The binder covers a patch of bacterial acylphosphatase made up of a strand running from Val70 to Arg77 and a helix bearing Leu55, Glu59 and Arg62. Trp5 contributes from another strand, and Thr78 and Trp79 from a loop.

Target sequence: MTATWQIVVHGLVQGVGFRAACVVEARRIGLAGWVRNRRDGTVEAIAHGEAEQLLALCEWMRQGPPGAQVSSCDVDRTWVAELPLKGFEQRASI

Starting sequence of the 91-residue minibinder: REVRITFRDRRRGPPIRFRFPLPRRGGRRREPDVTAEDLVAIALIIKRAGVDFSEDSPYFRRLLRILEELDLSPGARRRFVRRLRRIARSR

Here is the predicted structure of the unmutated complex.
Amino acid sequence: MTATWQIVVHGLVQGVGFRAACVVEARRIGLAGWVRNRRDGTVEAIAHGEAEQLLALCEWMRQGPPGAQVSSCDVDRTWVAELPLKGFEQRASI
Amino acid sequence: REVRITFRDRRRGPPIRFRFPLPRRGGRRREPDVTAEDLVAIALIIKRAGVDFSEDSPYFRRLLRILEELDLSPGARRRFVRRLRRIARSR
Repeated sequence: MTATWQIVVHGLVQGVGFRAACVVEARRIGLAGWVRNRRDGTVEAIAHGEAEQLLALCEWMRQGPPGAQVSSCDVDRTWVAELPLKGFEQRASI
Repeated sequence: REVRITFRDRRRGPPIRFRFPLPRRGGRRREPDVTAEDLVAIALIIKRAGVDFSEDSPYFRRLLRILEELDLSPGARRRFVRRLRRIARSR
């Protein structure tokens, strides 16, 4: 059984390679979706897959790549018109 | 109404906050509503964070209460209750 989660991380998370690393990790896990920077300084991922896969990505995002300092992680259930996507990609910042 | 569960484990990472809509009392549903699989995933994250998730913990009781509110067949409910209890009993 699959779900779609919005995962938003706060802290020192932009300018540290977070998005590129997230793409690599999400693809290794097998999730569909995307990641982008937001103008409020956060990094947002929309991920679709099995609960175990979503858990794995969330745990990775709570740490982030070297140089990141994640202060909190928000998880919401969402419907996104662009899902399901095949693969995982970086999207334009908003 | 929504599921709002926050826990902190400074040794394991930053606080994580879950915000999922609950079905309305009286049977009307809103999409997207929290699912039983969401509850299992939340339980696993809490357990891996090192937070008390025994059957006596407020987190376990909260998730069980939410699961009972979902419109599940009796068989499905039993299966998910067993999954939550298994997570709670694991070391």

All structures and outcomes here are computed, so statements about binding describe how good an interface is predicted to be, with no experiment behind them. Each step makes one change to the parent, the best design up to that point.

## Step 1: Glu31→Ile

Glu31→Ile, in a binder loop, performs about as well as the parent in silico. The starting design cannot be placed reliably on the target, so there are no earlier contacts to compare. The isoleucine only grazes the target's Arg77 and Thr78, and it is not kept.

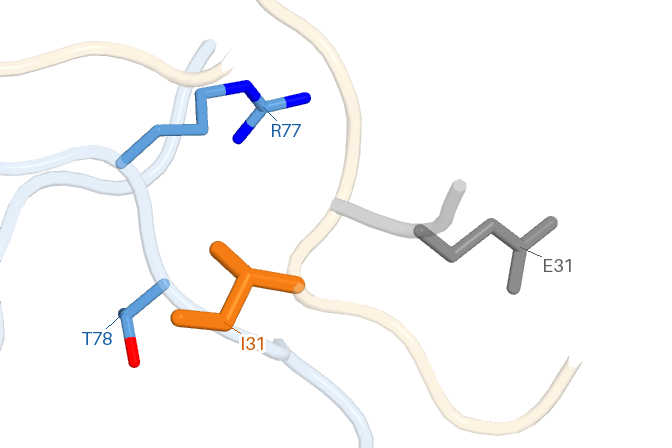
Glu31→Ile near target Arg77 and Thr78, with the parent laid onto the new pose, the old side chain in gray, the new in orange and target residues in blue. The close-ups each come from a single predicted structure, whose polar contacts are dashed; some don't hold up in repeat predictions, and the text doesn't count them.

## Step 2: Phe20→Tyr

Phe20→Tyr, on the binder's second strand, underperforms in silico. The change adds a hydroxyl to the ring, but neither design settles into a trustworthy pose, so contacts cannot explain the result. Phe20 stays.

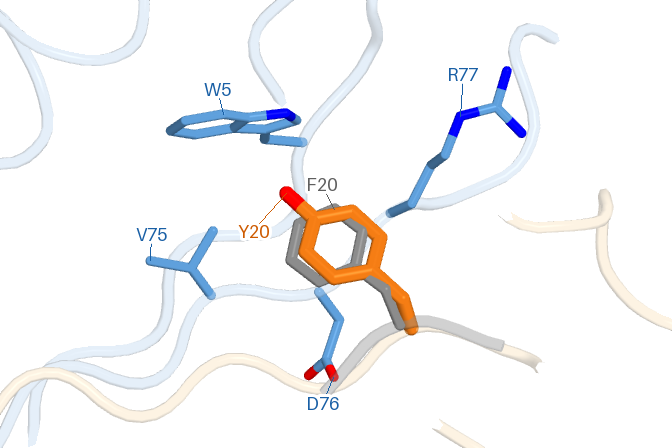
Phe20→Tyr with target Trp5, Val75, Asp76 and Arg77.

## Step 3: Glu31→Arg

Glu31→Arg leaves predicted binding about the same. Reversing the charge lets this loop residue form a salt bridge with the target's Asp76, but that brings no clear advantage, and the starting design remains the parent.

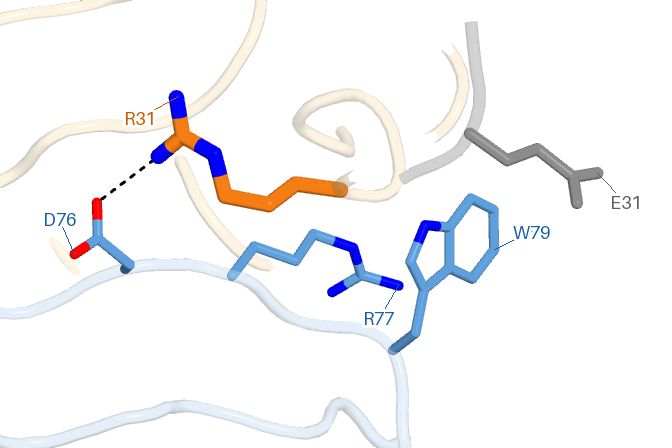
Glu31→Arg near target Asp76, Arg77 and Trp79, with the parent laid onto the new pose.

## Step 4: Pro14→Gln

Pro14→Gln, on the second strand, is predicted to stabilize the complex greatly. The binder, previously of uncertain placement, now has a defined pose. Gln14 hydrogen-bonds to the backbone of the target's Arg62 and Val70 and to the Arg62 side chain, while resting against Arg62 and Ser72.

Glutamine's amide can both donate and accept hydrogen bonds, which proline's ring cannot, and it probably anchors the binder to the target's helix and strand together. Removing proline may also make the binder's strand more regular. This design becomes the parent.

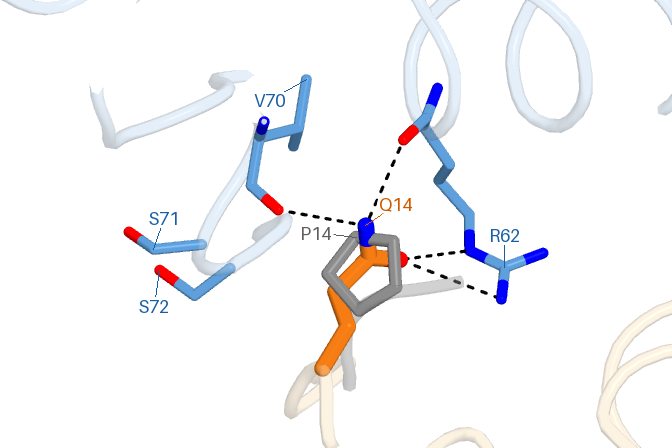
Pro14→Gln with target Arg62, Val70, Ser71 and Ser72.

## Step 5: Arg17→Asn

Arg17→Asn makes little difference in silico. Both residues pair through their backbone with the target's Cys73 and Val75, as neighboring strands do in a sheet. The salt bridge to target Asp74 gives way to a hydrogen bond and close contact, which may be a fair substitute, although binder Arg12 loses its bond to the backbone of target Arg62. Arg17 is retained.

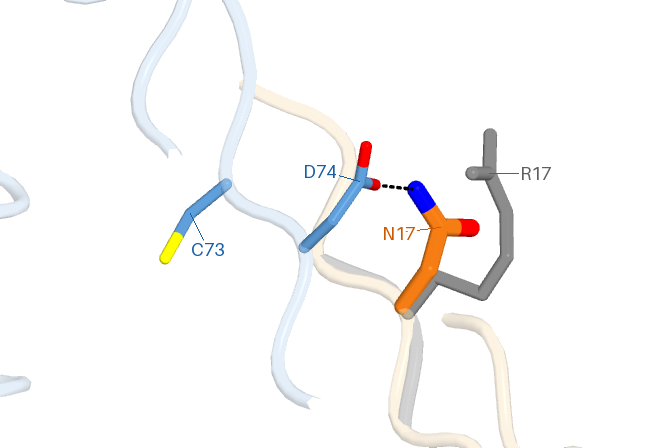
Arg17→Asn beside target Cys73 and Asp74.

## Step 6: Phe20→Val

Phe20→Val is predicted to weaken binding. In the parent, the phenyl ring lies against the target's Trp5, Val75 and Arg77, whereas valine makes no lasting contact. Valine suits strands well but is probably too short to reach this patch, and the change is dropped.

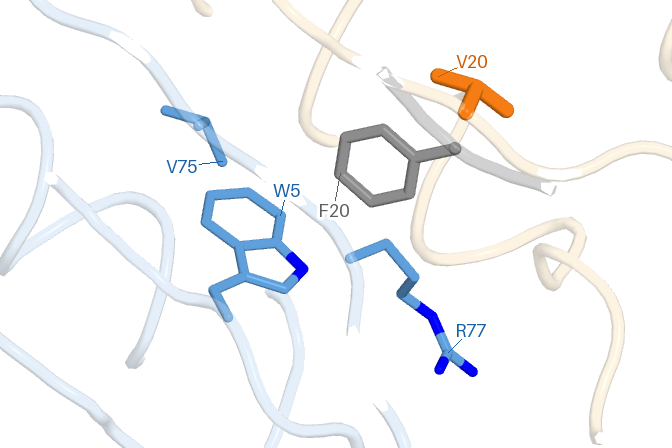
Phe20→Val with target Trp5, Val75 and Arg77.

## Step 7: Gln14→Met

With Gln14→Met, the design underperforms its parent in silico. Methionine lies along the target's Arg62 and Val70 through Cys73, but makes none of glutamine's hydrogen bonds. Binder Arg12 also loses its bond to the target's Arg62 backbone, and binder Thr35 leaves target Met1. Filling the space seems insufficient without the polar amide, so Gln14 stays.

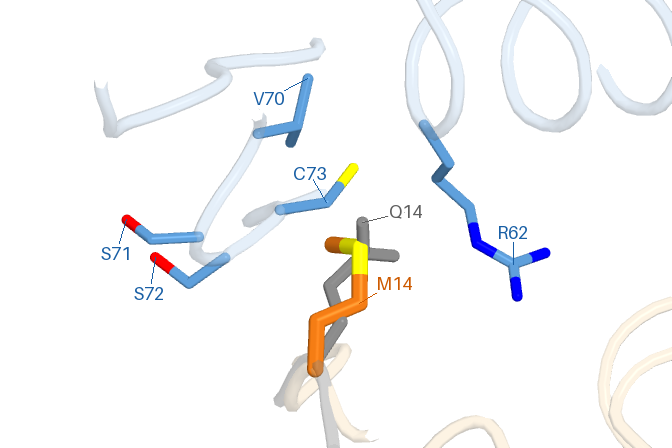
Gln14→Met with target Arg62 and Val70 through Cys73.

## Step 8: Pro15→Leu

Pro15→Leu is predicted to strengthen binding. Proline already touches the target's Ser72 and pairs with the backbone of Cys73. Leucine keeps both contacts and extends the pairing to Ser71, while binder Gln14 gains contact with target Val70.

The likely reason lies in the main chain: leucine has the backbone NH that proline lacks, and strand pairing needs such donors. The change is carried forward.

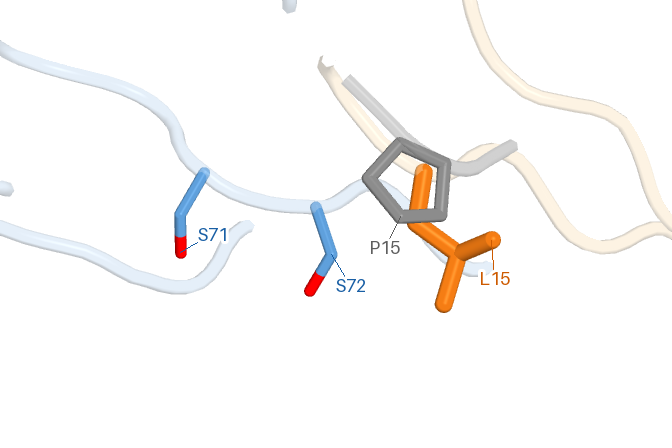
Pro15→Leu beside target Ser71 and Ser72.

## Step 9: Arg11→Tyr

Arg11→Tyr, in a binder loop, outperforms the parent in silico. Neither residue holds a steady contact with the target, so direct contacts do not explain the gain.

Elsewhere, binder Phe20 now reaches target Asp76, and the backbone of binder Glu31 bonds to target Arg77. Less favorably, binder Arg29 approaches the like charge of that arginine, and binder Ile45 leaves target Cys58. The benefit may be indirect, and Tyr11 joins the parent.

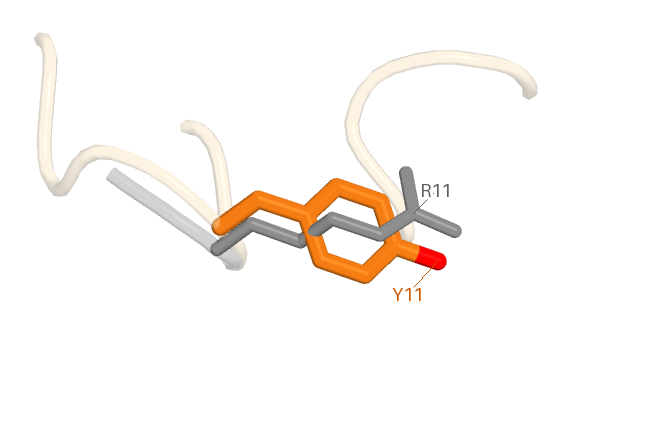
Arg11→Tyr, with no target residue near enough to be drawn.

## Step 10: Asp38→Glu

Asp38→Glu, in the binder's first helix, leaves the predicted stability of the complex about level. Either acid hydrogen-bonds to the target's Trp5 and forms a closely packed salt bridge with Arg77, so the extra length seems tolerated. Binder Ala41 gains contact with target Leu55, while the Phe20, Arg29 and Glu31 contacts acquired in step 9 disappear. The parent keeps Asp38.

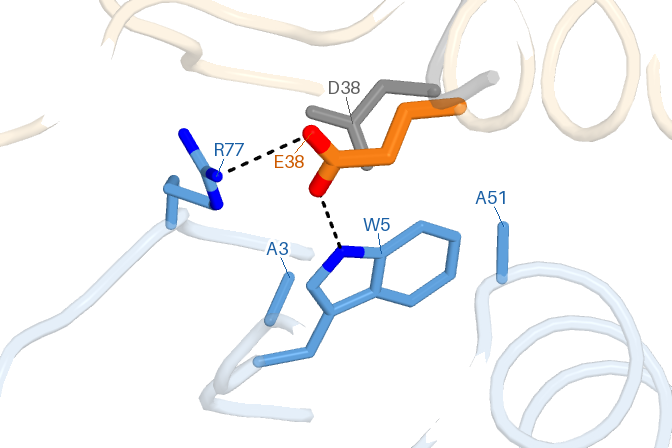
Asp38→Glu with target Ala3, Trp5, Ala51 and Arg77.

## Step 11: Phe20→Lys

Phe20→Lys is predicted to destabilize the complex severely. Lysine still touches the target's Asp76 and Arg77 but gives up Trp5 and Val75, the hydrophobic part of the site. Binder Arg19 and Glu31 also lose their backbone bonds to target Arg77. Replacing the ring with a positive charge beside that arginine plausibly loosens this whole end of the interface, and the change is discarded.

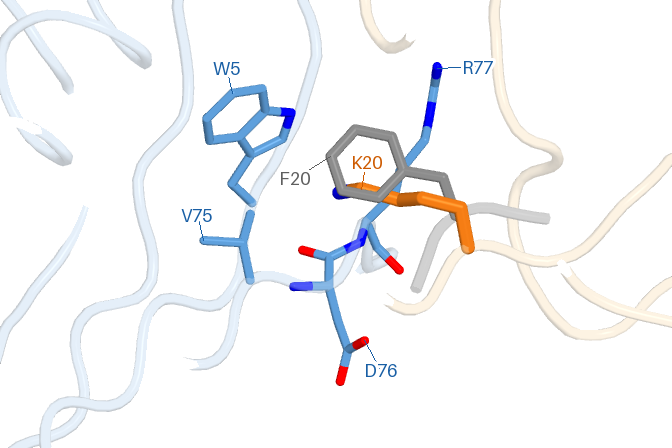
Phe20→Lys with target Trp5, Val75, Asp76 and Arg77.

## Step 12: Glu31→Arg

Glu31→Arg, now made in the current parent, underperforms in silico. Glu31 bonds through its backbone to the target's Arg77 and rests on Trp79, whereas arginine merely brushes Trp79. Binder Arg29 moves clear of target Arg77, evidently without making up the loss. The same change was neutral in step 3, perhaps because the loop then had no settled contacts to lose. Glu31 stays.

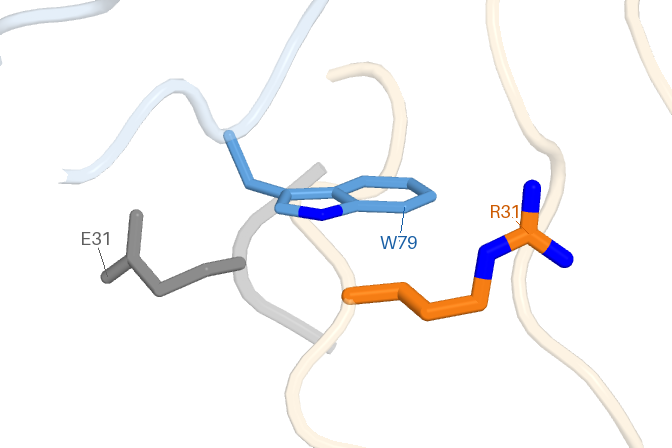
Glu31→Arg near target Trp79, with the parent laid onto the new pose.

## Step 13: Glu37→Asp

Predicted binding is essentially unchanged by Glu37→Asp. This residue of the first helix only skims the target, at Ala51 before the change and at Met1 and Ala51 after it. Side-chain length appears to matter little at this rim position, and the parent stands.

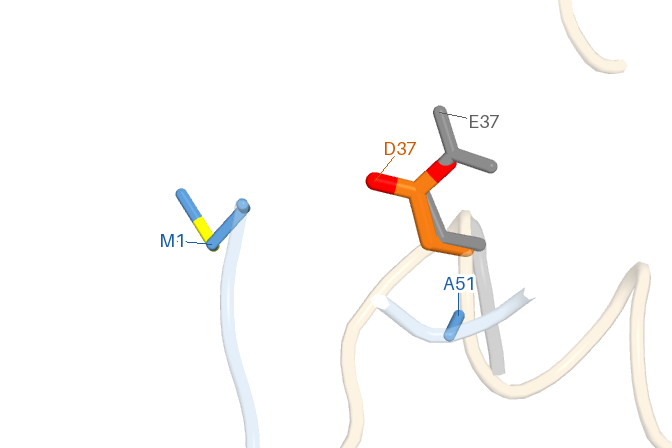
Glu37→Asp near target Met1 and Ala51.

## Step 14: Glu31→Asp

Glu31→Asp roughly matches the parent in silico and is not adopted. The shorter acid preserves both the backbone bond to the target's Arg77 and the contact with Trp79. Taken with step 12, this suggests that either acid supports the loop's position better than arginine does.

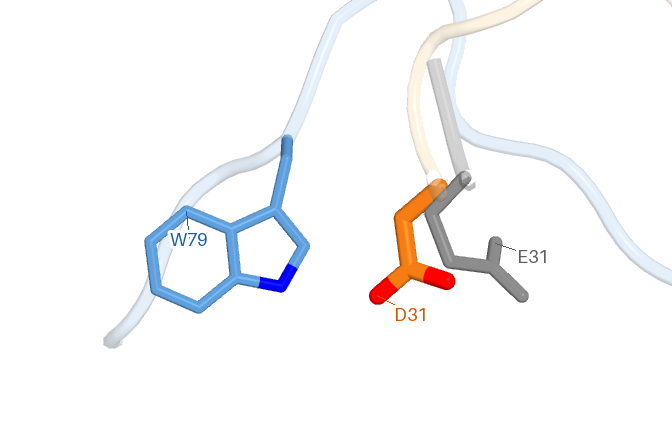
Glu31→Asp beside target Trp79.

## Step 15: Arg19→Ile

Arg19→Ile, on the second strand, is predicted to weaken binding. Backbone pairing with the target's Val75 and Arg77 survives, but the salt bridge and packing with Asp76 are gone. Among other shifts, binder Gln14 no longer leans on target Arg62, and binder Glu31 loses its bond to target Arg77. A nonpolar side chain is probably a poor partner for the aspartate, so Arg19 is kept.

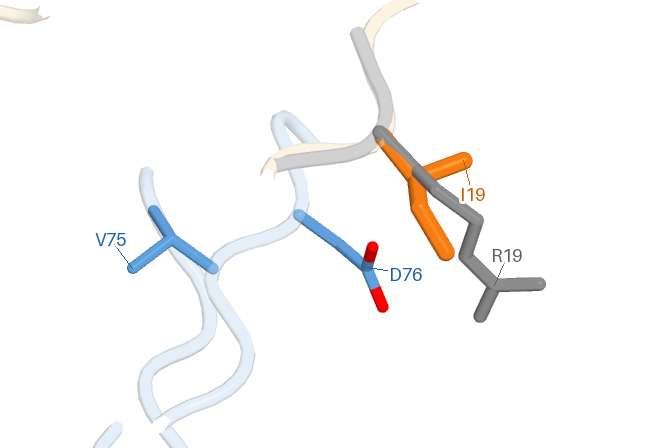
Arg19→Ile beside target Val75 and Asp76.

## Step 16: Ala49→Asp

Ala49→Asp, in the first helix, is predicted to destabilize the complex. Alanine scarcely reaches the target's Arg62. Aspartate forms a salt bridge with it but also sits close to the target's Glu59. Binder Ile16 gains contact with target Cys73, while binder Glu31 and Pro32 lose their backbone bonds to target Arg77. Repulsion and the disturbed loop may outweigh the new ion pair, and Ala49 stays.

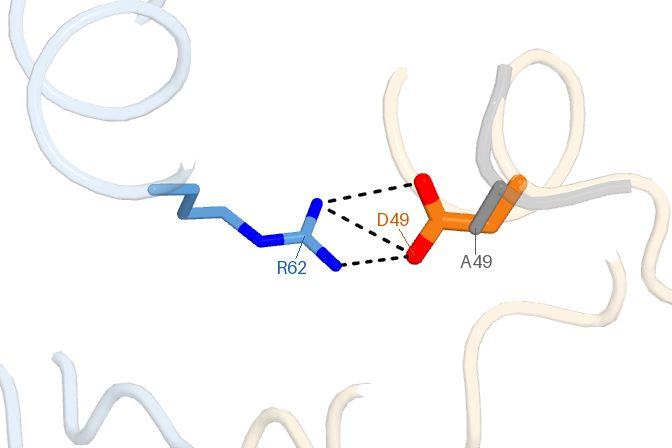
Ala49→Asp beside target Arg62.

## Step 17: Asp9→His

Asp9→His, on the binder's first strand, underperforms in silico. Aspartate forms a salt bridge with the target's Arg62, which the mostly neutral histidine hardly contacts. Binder Ile45 regains target Cys58, but binder Gln14 loses its packing against target Val70, and binder Glu31 lets go of target Arg77 and Trp79. The missing charge is the simplest explanation, and Asp9 is retained.

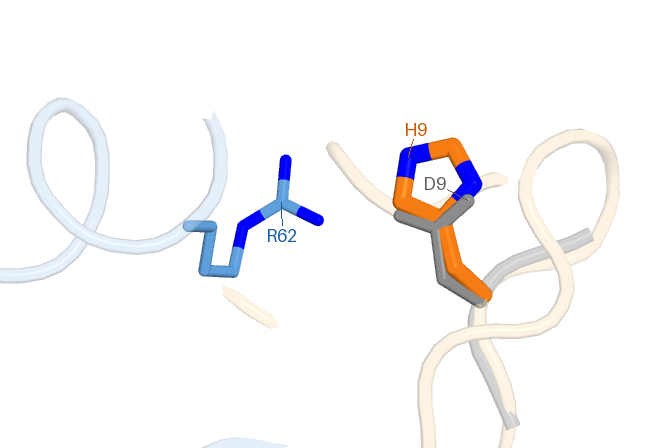
Asp9→His beside target Arg62.

## The resulting design

The best design is the one from step 9, carrying Arg11→Tyr, Pro14→Gln and Pro15→Leu. It far outperforms the start in silico, and its interface is predicted with confidence.

Final sequence: REVRITFRDRYRGQLIRFRFPLPRRGGRRREPDVTAEDLVAIALIIKRAGVDFSEDSPYFRRLLRILEELDLSPGARRRFVRRLRRIARSR

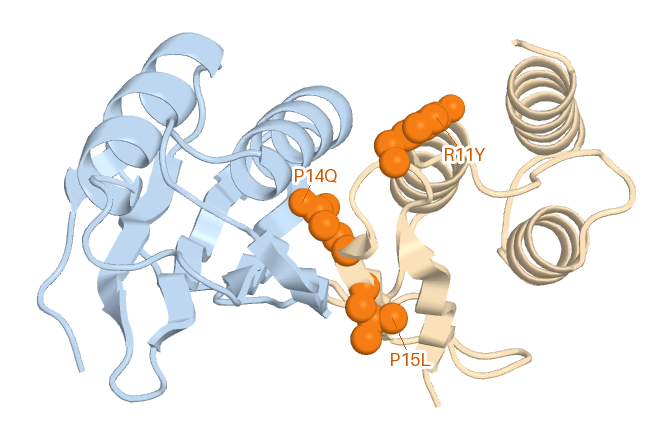
The final complex, with the target in pale blue, the binder in pale orange and side chains that differ from the start as orange spheres.

## What this target wants

The predictions favor a binder strand that pairs with the target's backbone from Ser71 to Arg77. Along it, they prefer a hydrogen-bonding glutamine at position 14, a residue with a backbone NH such as leucine at 15, and a large nonpolar ring at 20 against target Trp5 and Val75. Arginine at 19 complements target Asp76, while either arginine or asparagine at 17 serves for target Asp74.

Around the strand, the modelled interface favors acids facing the target's arginines: aspartate at binder position 9 for Arg62, and either acid at 38 for Arg77 and Trp5. Either acid also suits position 31. Tyrosine is preferred to arginine at 11, for unclear reasons. Binder Ala41, Leu44 and Ile45 cover target Trp5 and Leu55, though none was varied.

The predictions argue against proline at binder positions 14 and 15, methionine at 14, isoleucine at 19, histidine at 9, and valine, tyrosine or especially lysine at 20. They also disfavor arginine at 31 once the loop is seated, and aspartate at 49, where reaching target Arg62 means approaching Glu59 as well.